# Fitting a nanobody to the strand edge of a pleckstrin homology domain

The most distinctive residue of this site was a target isoleucine that offered both its backbone for hydrogen bonding and its side chain for hydrophobic contact. It lay on a strand of pleckstrin homology domain-containing family J member 1 from Parasitengona, and the binder was a 121-residue nanobody.

Target sequence: MKLNEREISDFSTGAGDKEGKIYHKTCTHGSFNHSFKERWFKLKGNLLFYYKVNEYGGINSKEPIGFYLLEDFSIQFENDASFLFAFSITFDTEPDKKHIFGCRNQQNCDEWISILQVASYQKLKSDLFDLQLKIIEKTGSNPLLGTMFFTN

Starting nanobody: QVQLVESGGGLVQAGGSLRLSCAASGFIEGIVYTAWYRQAPGKEREWVAAIRKKDGSTRYADSVKGRFTISRDNAKNTVYLQMNSLKPEDTAVYYCNVRVKIRGGLAYDYWGQGTQVTVSA

Predicted complex (target, then binder):
Amino acid sequence: MKLNEREISDFSTGAGDKEGKIYHKTCTHGSFNHSFKERWFKLKGNLLFYYKVNEYGGINSKEPIGFYLLEDFSIQFENDASFLFAFSITFDTEPDKKHIFGCRNQQNCDEWISILQVASYQKLKSDLFDLQLKIIEKTGSNPLLGTMFFTN
Amino acid sequence: QVQLVESGGGLVQAGGSLRLSCAASGFIEGIVYTAWYRQAPGKEREWVAAIRKKDGSTRYADSVKGRFTISRDNAKNTVYLQMNSLKPEDTAVYYCNVRVKIRGGLAYDYWGQGTQVTVSA
Repeated sequence: MKLNEREISDFSTGAGDKEGKIYHKTCTHGSFNHSFKERWFKLKGNLLFYYKVNEYGGINSKEPIGFYLLEDFSIQFENDASFLFAFSITFDTEPDKKHIFGCRNQQNCDEWISILQVASYQKLKSDLFDLQLKIIEKTGSNPLLGTMFFTN
Repeated sequence: QVQLVESGGGLVQAGGSLRLSCAASGFIEGIVYTAWYRQAPGKEREWVAAIRKKDGSTRYADSVKGRFTISRDNAKNTVYLQMNSLKPEDTAVYYCNVRVKIRGGLAYDYWGQGTQVTVSA
């Protein structure tokens, strides 16, 4: 996805669908050159932003390091030497690269897995809502009233 | 619940060619990609190539680009690795891997038993 850096940064500043600190590393088969780093992750629709955590445990919400687009990906439970509770994300376009997340406890791990499992659905739901608003702005009415589309 | 059968390994002289096959059976509808890995004695298993089920796009490790080609035959549920211009450094056990997605983005990896490729000088 090619977006203006300012637009992406502005989108990242609002509250996420889920956010918090979690340990992360990227693992490529044949090389384990990276260690876990604690980052703040914020899921917003199907964008997973990550931020540097400063020495006081805070973040600058206007300065994400980057983000992942959660499309065509898979989740695995992981057994990792450093964390009793871990999962990974692999993107189908980069099957040689695994993103491993180390969680503090089982509940934290389960909560992240659960919301990541539905991230594409949340994006679709948000897009339908935005489209309904645009139709209302142009026509003065919602032509999708009484349909299966969601208005939450 | 995916079974993988690898074949096509063997002994070949440097500069030669081999074609590996990975035949899949069982729950093949869930496969999102098929990959080849290899493991030389005393080394960690390394990724070699992958082919995406959705659109057939391919990726290769730098060490094999231009020499190896991954392809598929959907009618036979088989993925091939054509290995040309083989070097002694390509000597390894080659493993077929599939990733199977079941629900909500959850996935499992399945591995074949491996096939030996030996490239003599």

All structures and outcomes here were computed, so the verdicts describe predicted interface quality without experimental support. Numbering runs sequentially along each chain and follows no antibody scheme.

In the starting model, binder CDR3 residues G105 and A107 paired with the backbone of that isoleucine, I75. CDR1 and CDR2 faced target D72 and an acidic loop running from D92 to D96. Each mutant was built on the current lead, the best design up to that point, and compared with it.

## CDR3 beside target I75 and Q76

Y108R rendered the binder far less potent in the prediction than the starting design. The CDR3 tyrosine had only grazed target Q76, and the mutant could not be placed reliably on the target. So marginal a contact did not explain so large a loss.

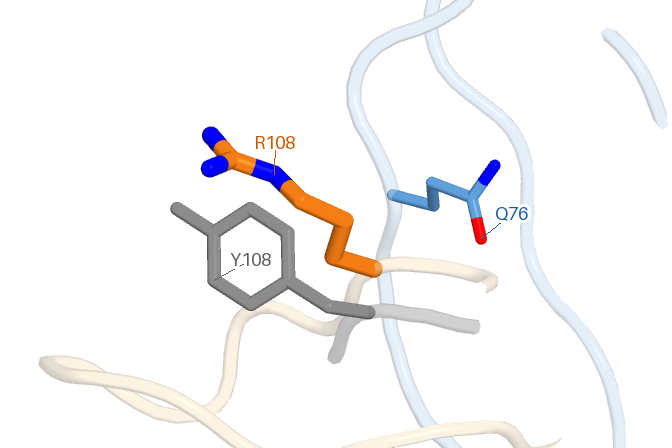
Y108R beside target Q76, with the old side chain gray, the new one orange and target residues blue. Here and below, any dashes link polar atoms that lie close in one sampled model; a bond that most other predictions lack is treated as absent in the text.

In the L106I mutant, predicted binding was stronger than in the starting design, making it the current lead. Leucine had rested against target I75, F77 and Q117, while isoleucine kept I75 and F77. Its β-branched side chain may have suited the extended backbone here, since no added contact accounted for the gain.

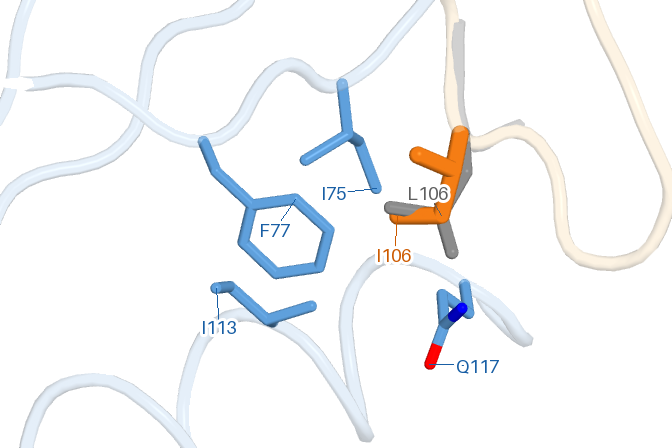
L106I with target I75, F77, I113 and Q117.

## The acidic loop and the neighboring strands

Against the current lead, Y33W+G105R was predicted to bind more strongly, and both substitutions were carried forward. In CDR1, tryptophan kept the tyrosine's contact with target P95, leaned on D92 and hydrogen-bonded to the D92 backbone. Arginine preserved the glycine's backbone pairing while adding side-chain contact with target F73, I75 and Q117 and a hydrogen bond to S120. Both larger residues covered more surface, so neither could be credited alone.

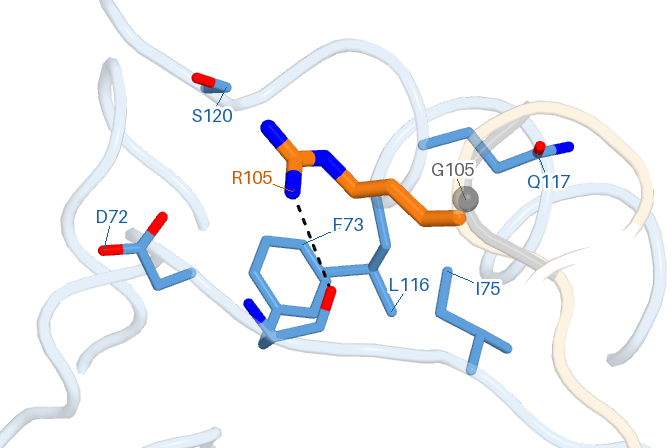
G105R with target F73, I75, Q117 and S120.

The R99Y change badly hurt predicted binding. This CDR3 arginine had touched target T90 and hydrogen-bonded to the P95 backbone. Tyrosine lay across S74, Q76 and T90 and bonded to T90, but binder R52 lost its salt bridges to target D72 and D92. A good local fit may have come at the expense of charge pairing elsewhere.

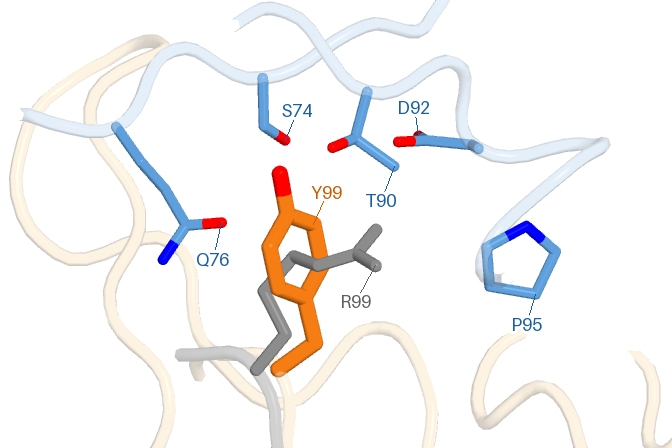
R99Y with target S74, Q76, T90, D92 and P95.

For modelled binding, W33Y+R105V+A107S was inconsequential, and the current lead stayed. Tyrosine gave up the tryptophan's contacts with target D92. Valine lost the bond to S120 but still covered F73, I75 and Q117, and serine added hydrogen bonds to S74, Q76 and the I75 backbone. Gains and losses may have cancelled.

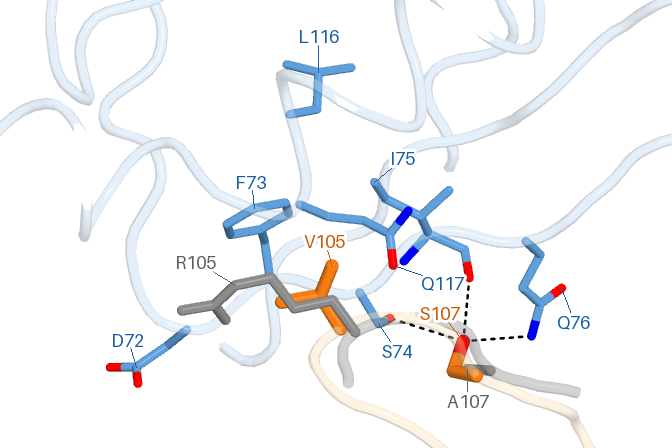
R105V+A107S with target F73, S74, I75, Q76 and Q117.

## Between the target strand and helix

R99S+R105W+I106N left the binder far less potent in the prediction. The replaced residues had reached target T90 and P95 as well as the surface between I75 and the helix bearing Q117. No dependable bound arrangement emerged for the mutant. Losing the hydrophobic side chain at 106 was one plausible cause, but the substitutions could not be separated.

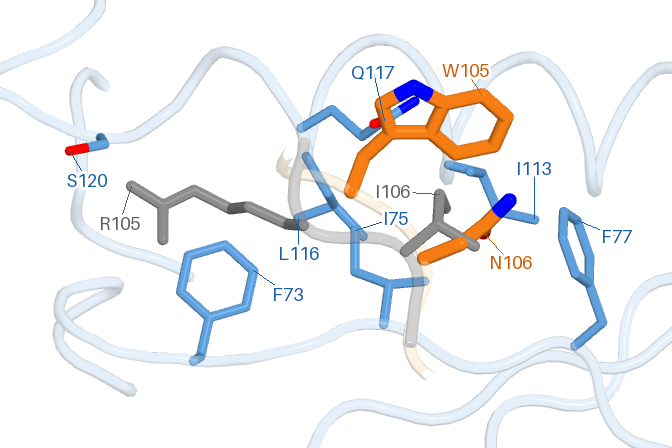
R105W+I106N laid onto the earlier design's pose, with target F73, I75, F77 and Q117.

With I106R+A107T, computed binding was far weaker than in the current lead. Arginine touched the same target residues as isoleucine, I75, F77 and Q117, but brought a charge to a largely nonpolar patch. Threonine kept the backbone pairing and added contact with S74 and a bond to Q76. Elsewhere, binder R52 lost its salt bridge to target D72, and binder K101 its bond to the F73 backbone. Either the charge or the extra bulk could have been responsible.

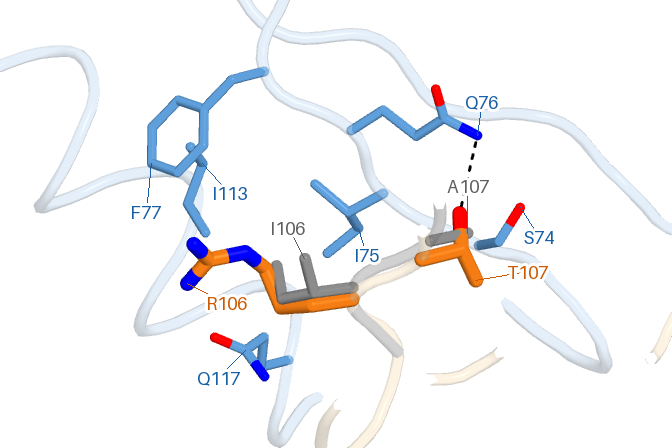
I106R+A107T with target S74, I75, Q76, F77 and Q117.

Set against the current lead, I28T+R105P+Y108R came out stronger in the prediction and replaced it. CDR1 position 28 had no lasting target contact before or after. Proline lost the bond to target S120 but retained F73, I75, Q117 and the backbone pairing, and its ring may have stiffened the loop. Position 108 traded contact with target F77 for a brush with Q76, while binder R99 gained hydrogen bonds to Q76 and T90.

No substitution could take sole credit. Y108R had been very damaging by itself in the starting design, so its effect apparently depended on the surrounding sequence.

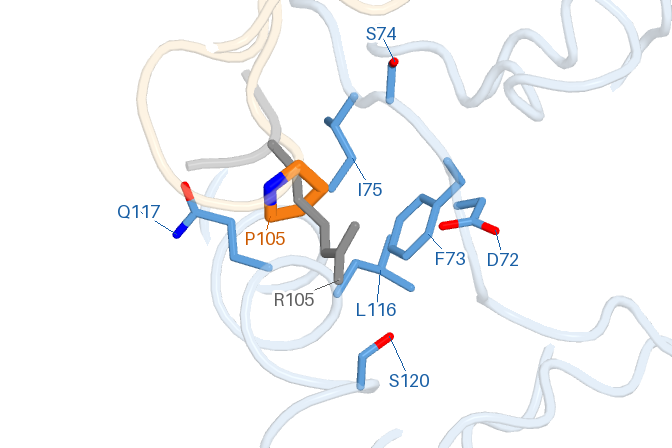
R105P with target F73, I75, L116, Q117 and S120.

The A107S change was neutral for predicted binding and was not kept. Serine preserved the alanine's pairing with target I75 and added hydrogen bonds to that backbone and to Q76. A hydroxyl must give up water to form such bonds, which may have left no net benefit.

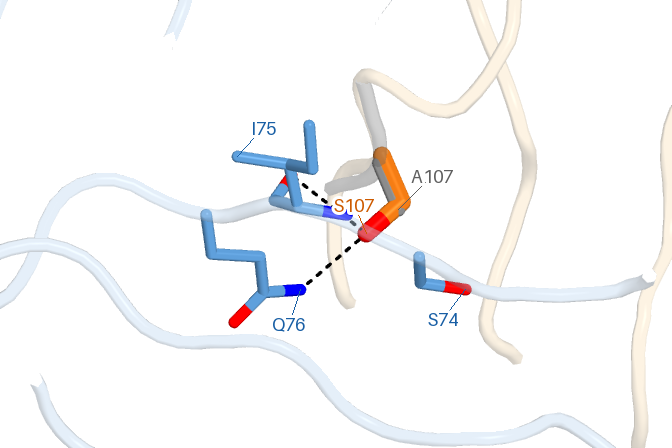
A107S with target S74, I75 and Q76.

For computed binding, V32N+P105L was harmful. In CDR1, asparagine replaced the valine's nonpolar contact with target D92 by a hydrogen bond, while leucine reproduced the proline's contacts. Binder R52 and K54 both lost their salt bridges to target D72, and binder W33 came away from T90. That suggested a shift in how the nanobody sat, which either substitution might have caused.

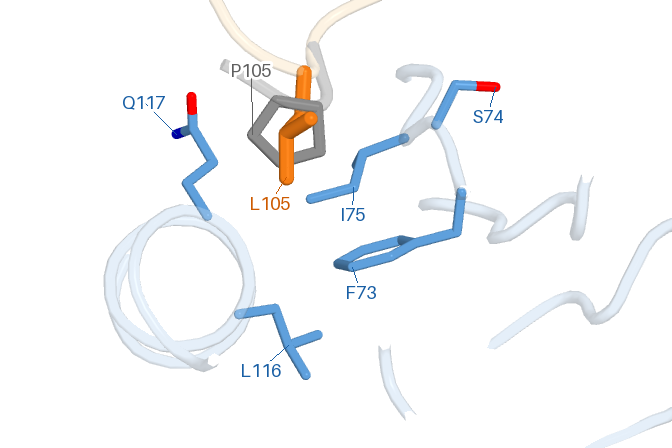
P105L with target F73, S74, I75, L116 and Q117.

R103K made the modelled binder neither more nor less potent, so arginine stayed. It had hydrogen-bonded from CDR3 to target Q117, which the shorter lysine scarcely reached. That bond appeared to contribute little.

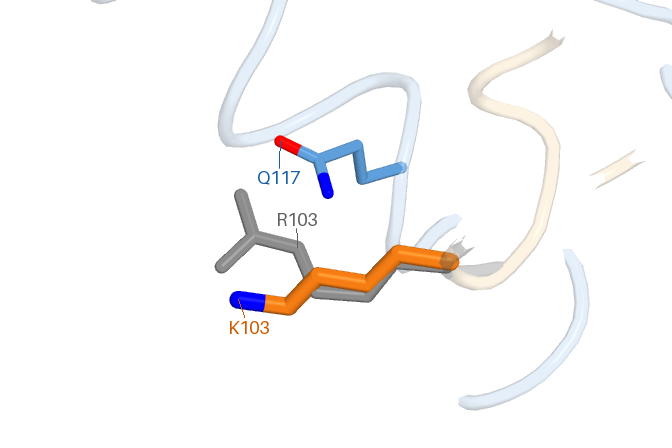
R103K beside target Q117.

## Polar contacts around target D72, Q76 and D96

In the K101P+A107E mutant, predicted binding was far weaker than in the current lead. Lysine had bonded to the target F73 backbone and formed a salt bridge with D92, and alanine had paired with I75. The mutant found no convincing placement. Proline could not supply the lysine's amino group and may have distorted CDR3, while glutamate brought bulk and negative charge toward an already acidic site.

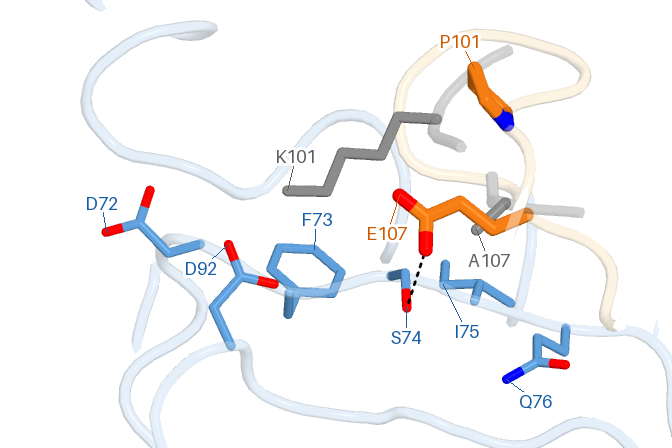
K101P+A107E with target D72, F73, I75, Q76 and D92.

Compared with the current lead, R59I+D109S was predicted to be far weaker. The CDR2 arginine had bonded to the target T93 backbone and paired with D96, whereas isoleucine only rested on P95. In CDR3, serine kept the aspartate's hydrogen bond to target Q76, although binder R99 lost its own. The salt bridge from binder R52 to target D72 also disappeared. Lost charge pairing was a likely contributor, but D109S could have shared the blame.

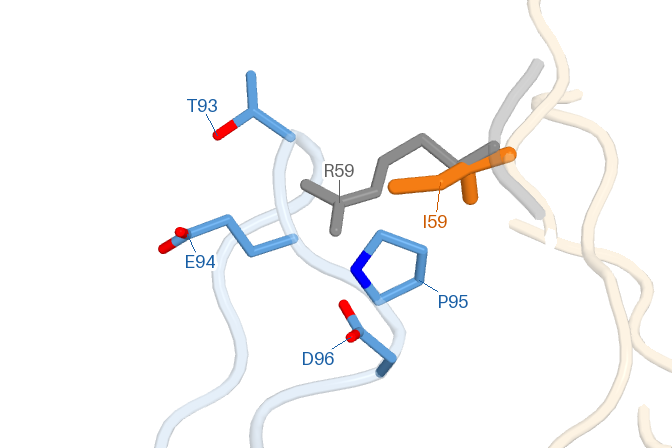
R59I with target T93, E94, P95 and D96.

The D109N change hurt modelled binding. Both side chains hydrogen-bonded to target Q76, so that contact did not explain the result. Binder R99 lost its hydrogen bond to target T90, and binder W33 its contact there. The aspartate's charge may have helped hold R99 in position.

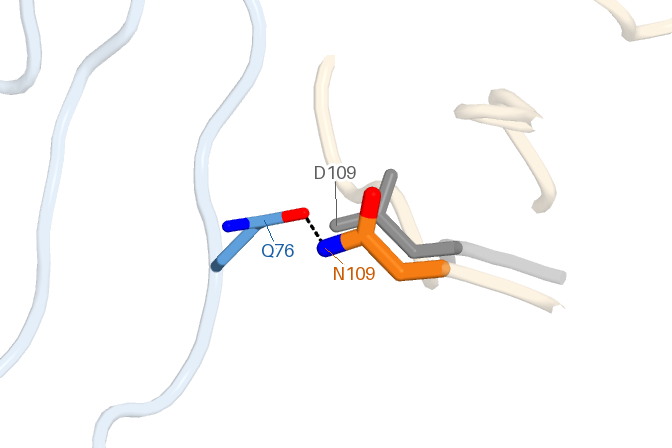
D109N beside target Q76.

For predicted binding, R52G+R59K+P105K was harmful. Glycine removed the arginine's salt bridge to target D72. Lysine at 59 still paired with D96 but lost the T93 backbone bond, and lysine at 105 kept the proline's contacts. The contacts pointed toward the CDR2 losses, though this mutant did not isolate them.

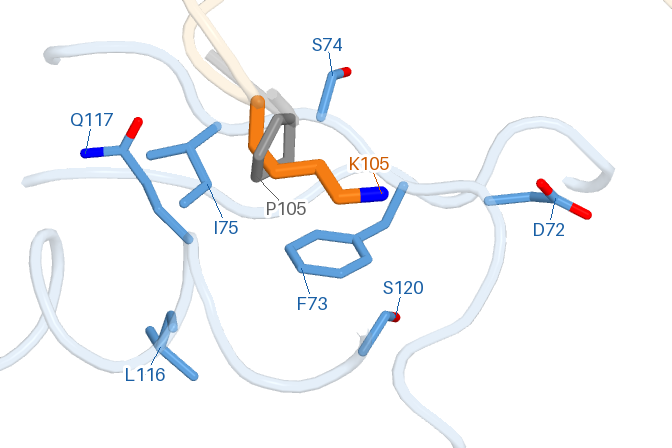
P105K with target D72, F73, I75, Q117 and S120.

## The CDR3 tip near target Q117

R103G+A107S left the binder's predicted potency about the same, and the current lead was retained. Glycine gave up the bond to target Q117, while serine kept the I75 pairing and added a bond to Q76. This agreed with the earlier neutral substitutions at each position.

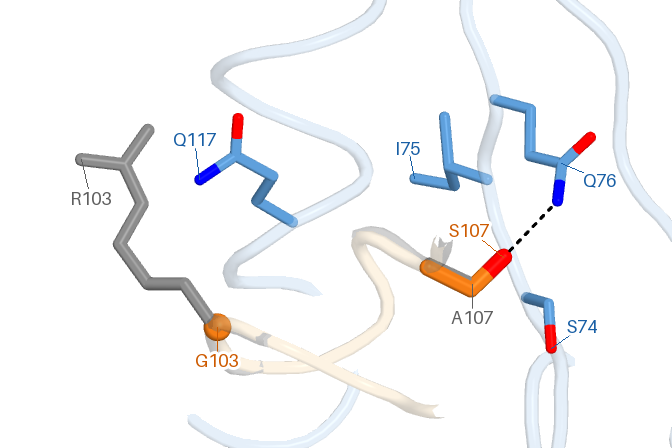
R103G+A107S with target S74, I75, Q76 and Q117.

In the R103L mutant, computed binding was about as strong as in the current lead, which stayed. Leucine only skimmed target Q117, where arginine had hydrogen-bonded. Together with lysine and glycine, it suggested that neither charge nor size mattered much here.

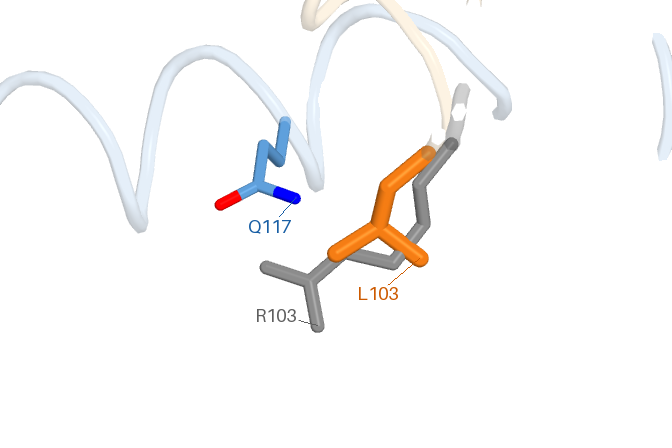
R103L beside target Q117.

## What the target surface favored

The best design overall was I28T+Y33W+G105P+L106I+Y108R, which was predicted to bind far better than the starting nanobody.

Final sequence: QVQLVESGGGLVQAGGSLRLSCAASGFTEGIVWTAWYRQAPGKEREWVAAIRKKDGSTRYADSVKGRFTISRDNAKNTVYLQMNSLKPEDTAVYYCNVRVKIRGPIARDYWGQGTQVTVSA

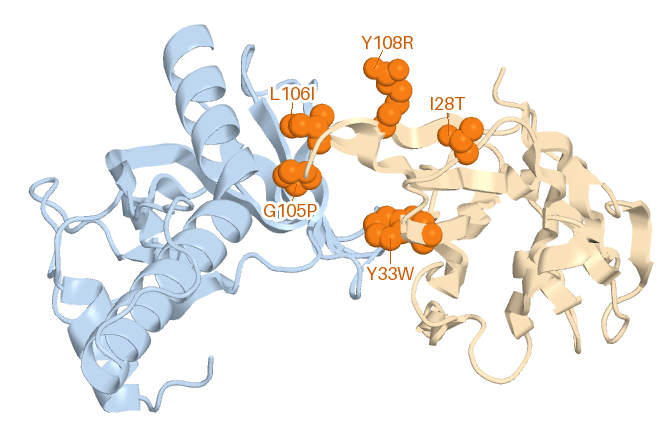
The whole final complex, with the target pale blue, the binder pale orange and side chains that differ from the start as orange spheres.

The predictions favored a CDR3 that paired with the target I75 backbone through binder positions 105 and 107. Proline at 105 covered target F73, I75 and Q117, though several other side chains made the same contacts. Isoleucine was preferred to leucine at 106, the only gain traced to a single substitution. Position 107 accepted a small alanine or serine, and 103 tolerated every replacement tried.

Toward the acidic loops, the favored design laid binder W33 across target T90, D92 and P95 and supplied matching positive charges: R52 and K54 for target D72, K101 for D92, and R59 for D96. Near target Q76 and T90, the predictions preferred arginine to tyrosine at binder position 99 and aspartate to asparagine at 109.

They disfavored mutants that put a polar or charged residue at 106, placed threonine or glutamate at 107, or removed the basic residues at 52, 59 or 101, although all of those substitutions came in combinations. Arginine at 108 was acceptable only in a suitable background. Extra hydrogen bonds alone brought no predicted gain, and new local contacts repeatedly failed to help when salt bridges to target D72 were lost.